Point mutations in a minibinder against a Nocardia SUKH-3 immunity protein

Target, the SUKH-3 immunity protein of a Nocardia toxin-antitoxin system: MSDAEQMGFDIEFDEKTKAFLDWVAPERMESQIRSFLATTVPGIADYDGPWWKPAALTRILDATLELFGDWEAFGAPENHDRADQFVRFLGECCIKQHPGMAWTNEPGTGAPLYFEFGPAVHLIDSGLGETMLSLARELFMENYGPRMVEYSIQKAGEPI

Starting binder, 63 residues: QNFDKTKDDIQALTIPEAREYRQAVYKKMGELLNGEETPAAVKLLRETHAQKSQLQFKLSRAQ

Predicted structure:
Amino acid sequence: MSDAEQMGFDIEFDEKTKAFLDWVAPERMESQIRSFLATTVPGIADYDGPWWKPAALTRILDATLELFGDWEAFGAPENHDRADQFVRFLGECCIKQHPGMAWTNEPGTGAPLYFEFGPAVHLIDSGLGETMLSLARELFMENYGPRMVEYSIQKAGEPI
Amino acid sequence: QNFDKTKDDIQALTIPEAREYRQAVYKKMGELLNGEETPAAVKLLRETHAQKSQLQFKLSRAQ
Repeated sequence: MSDAEQMGFDIEFDEKTKAFLDWVAPERMESQIRSFLATTVPGIADYDGPWWKPAALTRILDATLELFGDWEAFGAPENHDRADQFVRFLGECCIKQHPGMAWTNEPGTGAPLYFEFGPAVHLIDSGLGETMLSLARELFMENYGPRMVEYSIQKAGEPI
Repeated sequence: QNFDKTKDDIQALTIPEAREYRQAVYKKMGELLNGEETPAAVKLLRETHAQKSQLQFKLSRAQ
């Protein structure tokens, strides 16, 4: 039995990579986003249309700002599950608006919420991207939050 | 204030300077988003957003 045959099935990932792969699993992503949507706008969790675009996106962002209130509350331990769901929502909005973007665990802004990975989306071809925590922070910018997030999603895949 | 720093200019900022500049960039984006949507405002918003993107990339690595 050759070592090459065994090694093909024994790839070992470090703990950061394992956590990322589990976090981005498609079934987990879908279920977490639908759970999140249910807390924002009545009926939106069952909506078949493009929740990742205005006007649905705008309503969801407004509701999310009201749900958390401010950045300090967003980061509070009791809110980690909903905050994580919002992070998923933002990245999936970017991907749905911009084919060619994908989740990546670089660059790492591995706060305790994410076990040393910082969930980000990037253009596969260029690596240009943004962490979803930094995008989430924009929601809480005084007087500008929901519109700024909406704009940042719209422009996430555009060349500089 | 101008929002046209190069990638190298942004990388040369200290972390406190980058945080201060990011706040100015966010304020400018907010003003443009809330103002009249003229062709000049659209162009400036896109340029200012590019500044934000470079700053966020720099600042995320400082955490």

The binder meets the target with its second and third helices. From helix 2, Y26, M29, L33 and N34 cover a largely hydrophobic patch formed by target M141, Y144, M148 and Y151. From helix 3, L45 and H49 also lean on target Y151, while R46 forms a salt bridge with target E158 and K52 pairs with target E130 and E138.

All structures and binding outcomes here are computed predictions, not measurements. Each design puts one mutation into the template, meaning the best design so far, and is compared with it.

1. The modeled complex suggests that R46L greatly loosens binding. In the template, this helix 3 arginine pairs with E158 in a target loop. With leucine there, the binder cannot be placed reliably at all. The likely reading is that this acidic edge of the site suits a long, charged hydrogen-bond donor, which leucine cannot imitate. R46 stays.

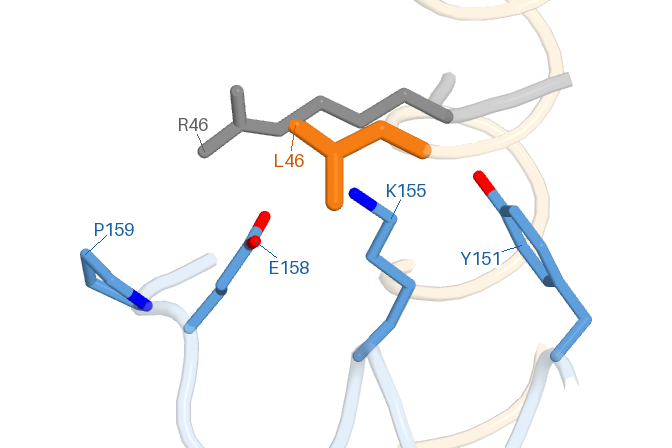
R46L beside target Y151, K155, E158 and P159, with the old side chain in gray, the new one in orange and target residues in blue. The close-ups each come from a single predicted structure, whose polar contacts are dashed; the text counts only contacts that most of the models share.

2. The A50V variant, set against the template, is predicted to be a stronger binder. Both side chains reach from helix 3 to I160, the target's last residue. Since the partner is unchanged, valine's two extra carbons probably just bury more of that isoleucine. A50V is carried forward.

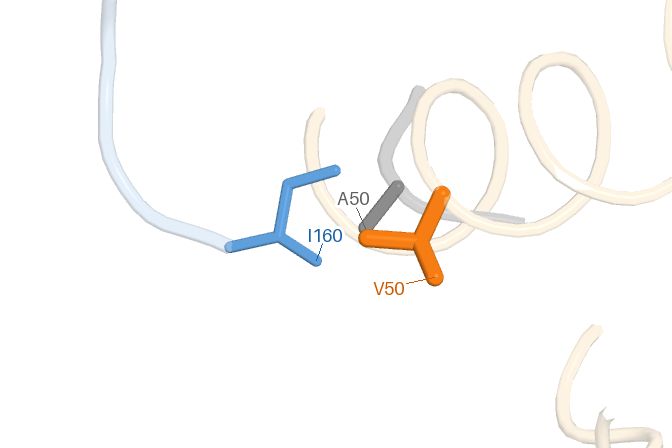
A50V beside target I160.

3. H49F seems not to matter for predicted binding. The histidine, on helix 3, lies against target Y151 and K155; phenylalanine keeps both and adds S152. Either flat ring apparently fills the space adequately, so the template retains H49.

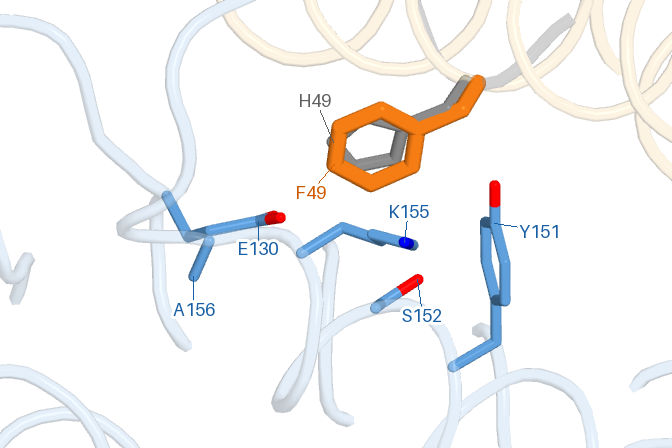
H49F with target E130, Y151, S152, K155 and A156.

4. R61H is computed to bind about as well as the template. Near the end of helix 3, the arginine makes a salt bridge with target E106, hydrogen-bonds to the P107 backbone and rests on G108 and T109. Histidine keeps only T109. Those polar contacts may be worth little at the rim, where water competes for them. R61 remains.

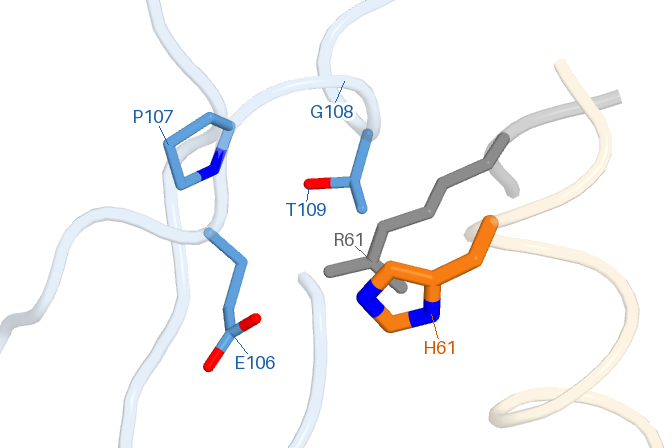
R61H with target E106, P107, G108 and T109.

5. Q56N is expected to leave the binder better able to bind. The glutamine, on helix 3, touches target S134 and E130 and hydrogen-bonds to the latter. Asparagine, one methylene shorter, keeps only S134, while elsewhere binder Y26 gains a hydrogen bond to target E138. Perhaps the shorter amide lets the helices settle more comfortably, though the local contacts alone do not explain the gain. Q56N joins the template.

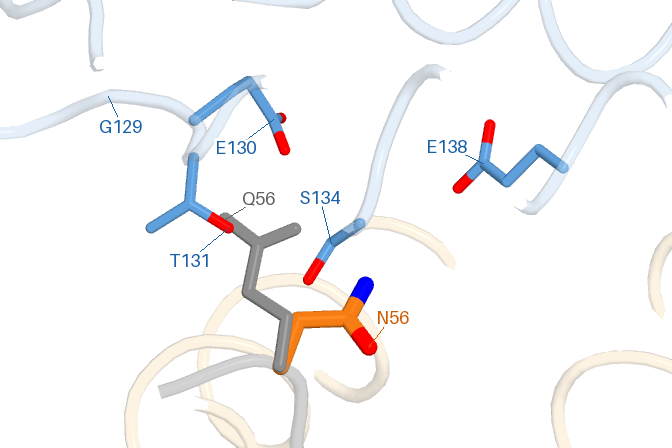
Q56N among target G129, E130, T131, S134 and E138.

6. Per the model, Y26I probably does not alter affinity. On helix 2, the tyrosine contacts target E138, M141 and M148, whereas isoleucine reaches only M141 and cannot hydrogen-bond to E138. Binder N34 also leaves target Y144. New packing may compensate: binder L33, H49 and K52 settle against target R147, S152 and E138, respectively. The tyrosine's hydrogen bond thus looks dispensable, but with nothing gained, Y26 stays.

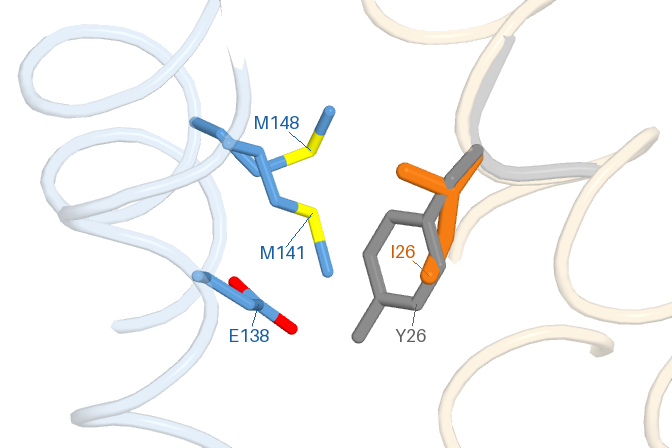
Y26I facing target E138, M141 and M148.

7. The modeled complex suggests that F57S loosens binding sharply. The phenylalanine extends from helix 3 onto target E106. With serine, the binder adopts a different pose, in which residue 57 only grazes target L128. I take the large ring to be helping hold this end of the helix in place. The template keeps F57.

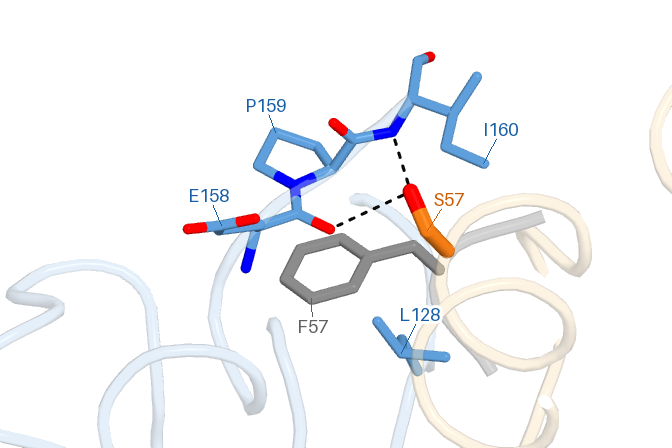
F57S with target L128, E158, P159 and I160, the template binder superimposed on the variant's pose.

8. The N56Y variant, set against the template, is predicted to be a much weaker binder. Tyrosine retains asparagine's contact with target S134, adds E130 and hydrogen-bonds to E138. Meanwhile binder Y26 loses its bond to E138, and binder K52 packs against that glutamate. Given design 6, the lost bond is unlikely to be the whole story. Asparagine, glutamine and tyrosine rank in order of increasing size from best to worst, which suggests limited room here. N56 stays.

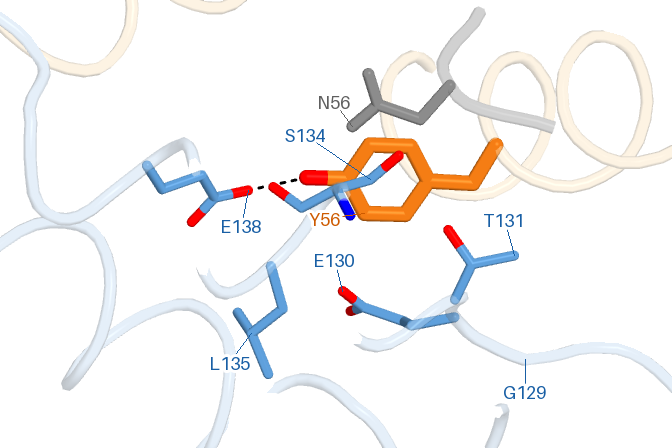
N56Y among target G129, E130, T131, S134, L135 and E138.

9. F57H seems to hurt predicted binding badly. Where phenylalanine lies against target E106, the histidine variant yields no dependable binding geometry. Together with the serine result, this implies that the position needs hydrophobic bulk that a smaller, polar ring does not supply. F57 is again retained.

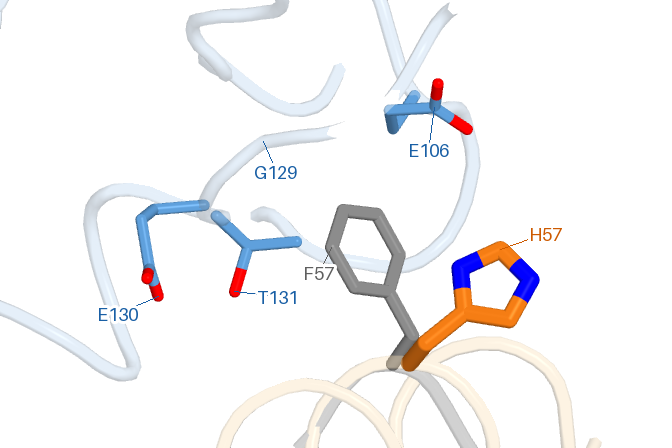
F57H overlaid on the template's pose, with target E106, G129, E130 and T131.

10. S60T is computed to be a far worse binder than the template. The serine, late in helix 3, sits against T109 in a target loop. The threonine variant has no trustworthy pose to inspect, but its added methyl may crowd a close approach, and beta branching is also less favorable in a helix. The mutation is dropped.

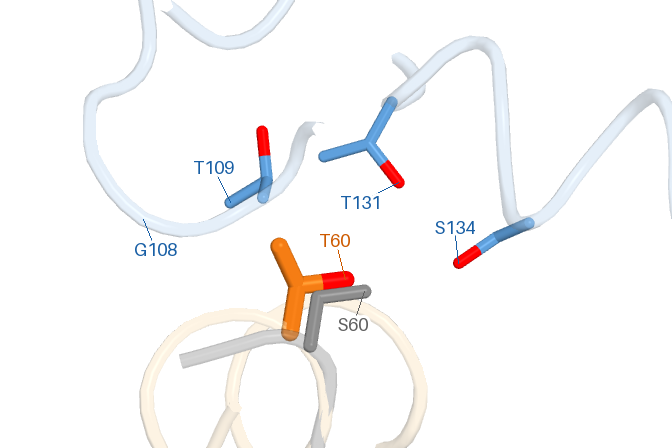
S60T overlaid on the template's pose, with target G108, T109, T131 and S134.

11. S53E is expected to leave the binder much less able to bind. This helix 3 serine only brushes target E130, and with glutamate the model finds no convincing complex. A longer, negative side chain beside a target carboxylate plausibly brings repulsion, crowding or both. S53 stays.

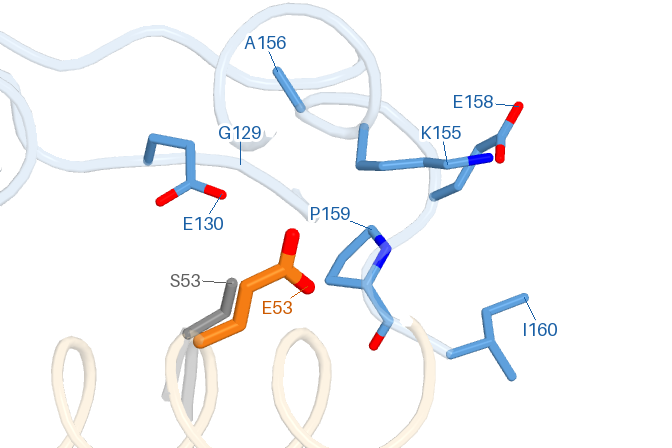
S53E overlaid on the template's pose, with target residues including G129, E130, K155 and E158.

12. Per the model, K52Q probably lowers affinity. In the template, the lysine on helix 3 forms a salt bridge with target E138 and a hydrogen bond with S152. Glutamine offers only a neutral hydrogen bond to E138, and binder Y26 loses its own bond to that residue. Binder H49 picks up target S152 and binder L33 picks up target R147, but these apparently cannot make up for the missing charge. K52 is kept.

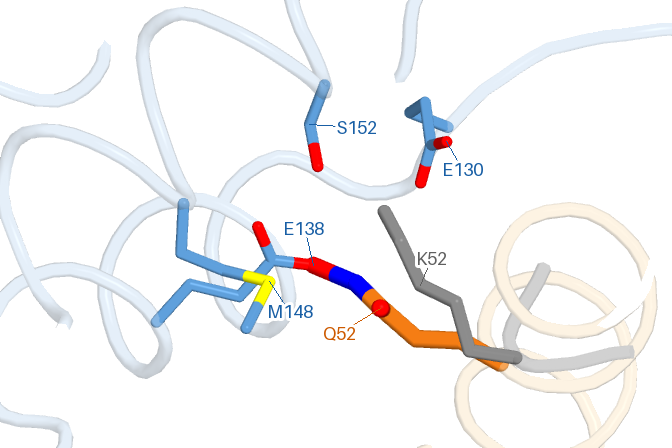
K52Q with target E130, E138, M148 and S152.

13. The modeled complex suggests that S60A tightens binding substantially. Alanine rests on target T109 just as serine does, so no new partner accounts for this. It favors a helix, takes little room and has no hydroxyl to strip of water on burial. That would also fit the poor showing of threonine, which keeps the hydroxyl and adds bulk. S60A enters the template.

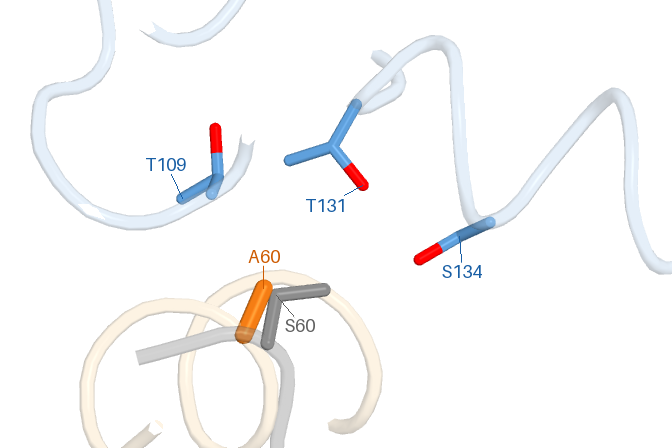
S60A with target T109, T131 and S134.

14. The M29I variant, set against the new template, is predicted to be a far weaker binder. Both residues reach from helix 2 to target M148 and Y151. The visible change is at binder R46, which loses its backbone hydrogen bond to target Y151 and its bond to the backbone of target P159. Flexible methionine may fit around Y151 in a way that branched isoleucine cannot, with the mismatch felt on the neighboring helix. M29 stays.

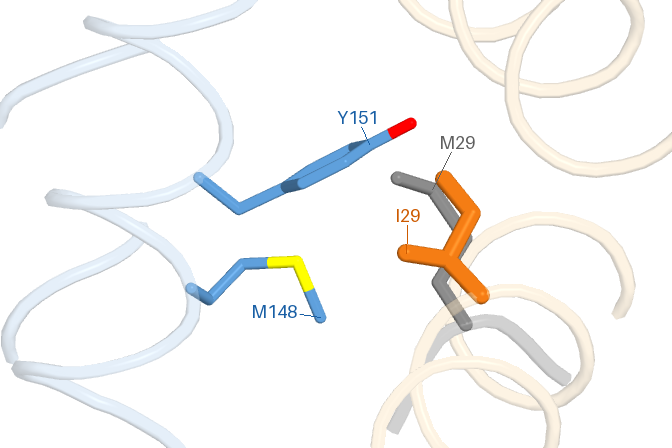
M29I facing target M148 and Y151.

15. G30A seems to make little difference to predicted binding. The helix 2 glycine is only just within reach of target Y144 and M148, and alanine makes a fuller contact with Y144. There appears to be room for a methyl but little reward for it, so G30 remains.

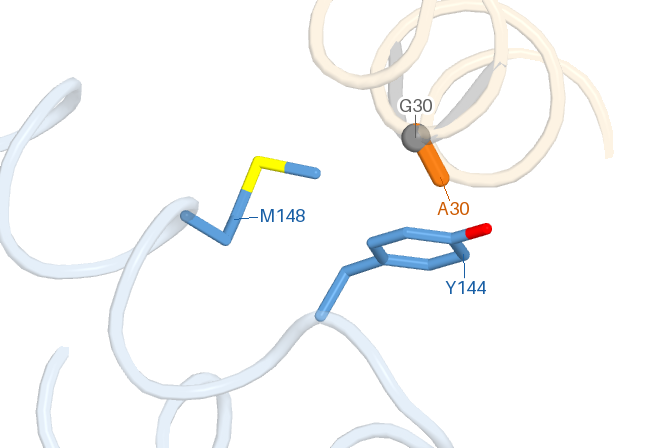
G30A beside target Y144 and M148.

16. Q63N is computed to be about as good a binder as the template. The binder's last residue, in a loop, skims target G108 and A111 as glutamine and only G108 as asparagine. Neither presumably buries enough surface to matter, and Q63 stays.

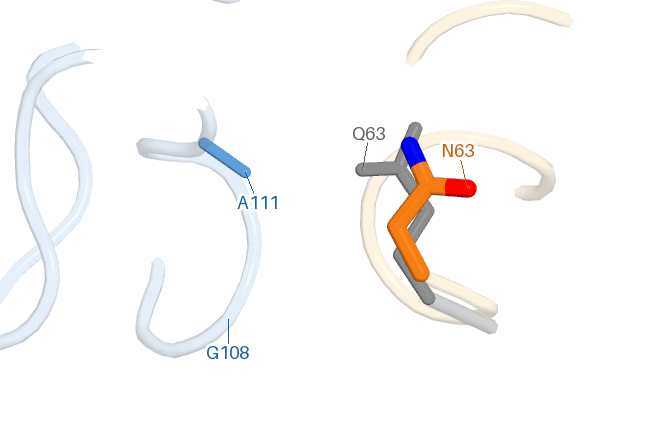
Q63N near target G108 and A111.

The best design overall is design 13, which carries A50V, Q56N and S60A. Its interface is modeled with confidence, and it is predicted to bind far better than the starting binder.

Final sequence: QNFDKTKDDIQALTIPEAREYRQAVYKKMGELLNGEETPAAVKLLRETHVQKSQLNFKLARAQ

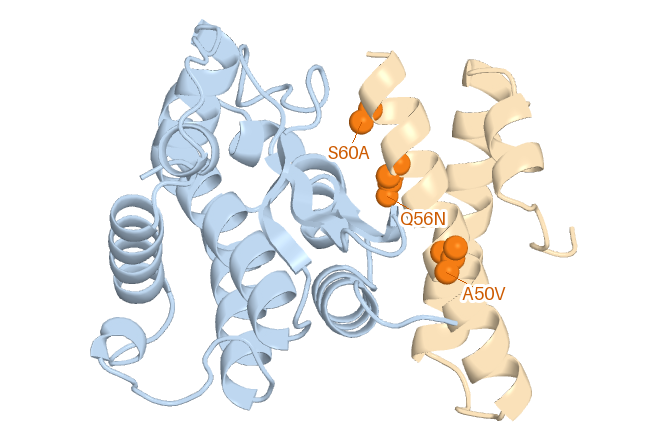
The whole final complex, with the target in pale blue, the binder in pale orange and the side chains changed by A50V, Q56N and S60A as orange spheres.

The predictions favor a binder that covers target M148 and Y151 with hydrophobic side chains and brings positive charge to the acidic surface nearby. Binder M29, L33 and L45 supply the cover, helped by a ring at 49, and methionine is strongly preferred to isoleucine at 29. Binder K52 pairs with target E130 and E138. One end of helix 3 is held by V50 on target I160 and by R46, which in the final complex engages target Y151, P159 and I160, so its value may go beyond the initial salt bridge. Toward the other end, binder F57 lays a large nonpolar ring across target E106, G129, E130 and T131.

Around those anchors, the predictions favor small side chains on the binder: serine at 53, asparagine at 56 and alanine at 60. They disfavor an acid at 53, a bulky ring at 56, threonine at 60, smaller polar residues at 57, and the neutral replacements tried at 46 and 52. Binder positions 26, 30, 49, 61 and 63 each tolerate the one substitution tested, making them the likeliest places to vary without losing predicted affinity.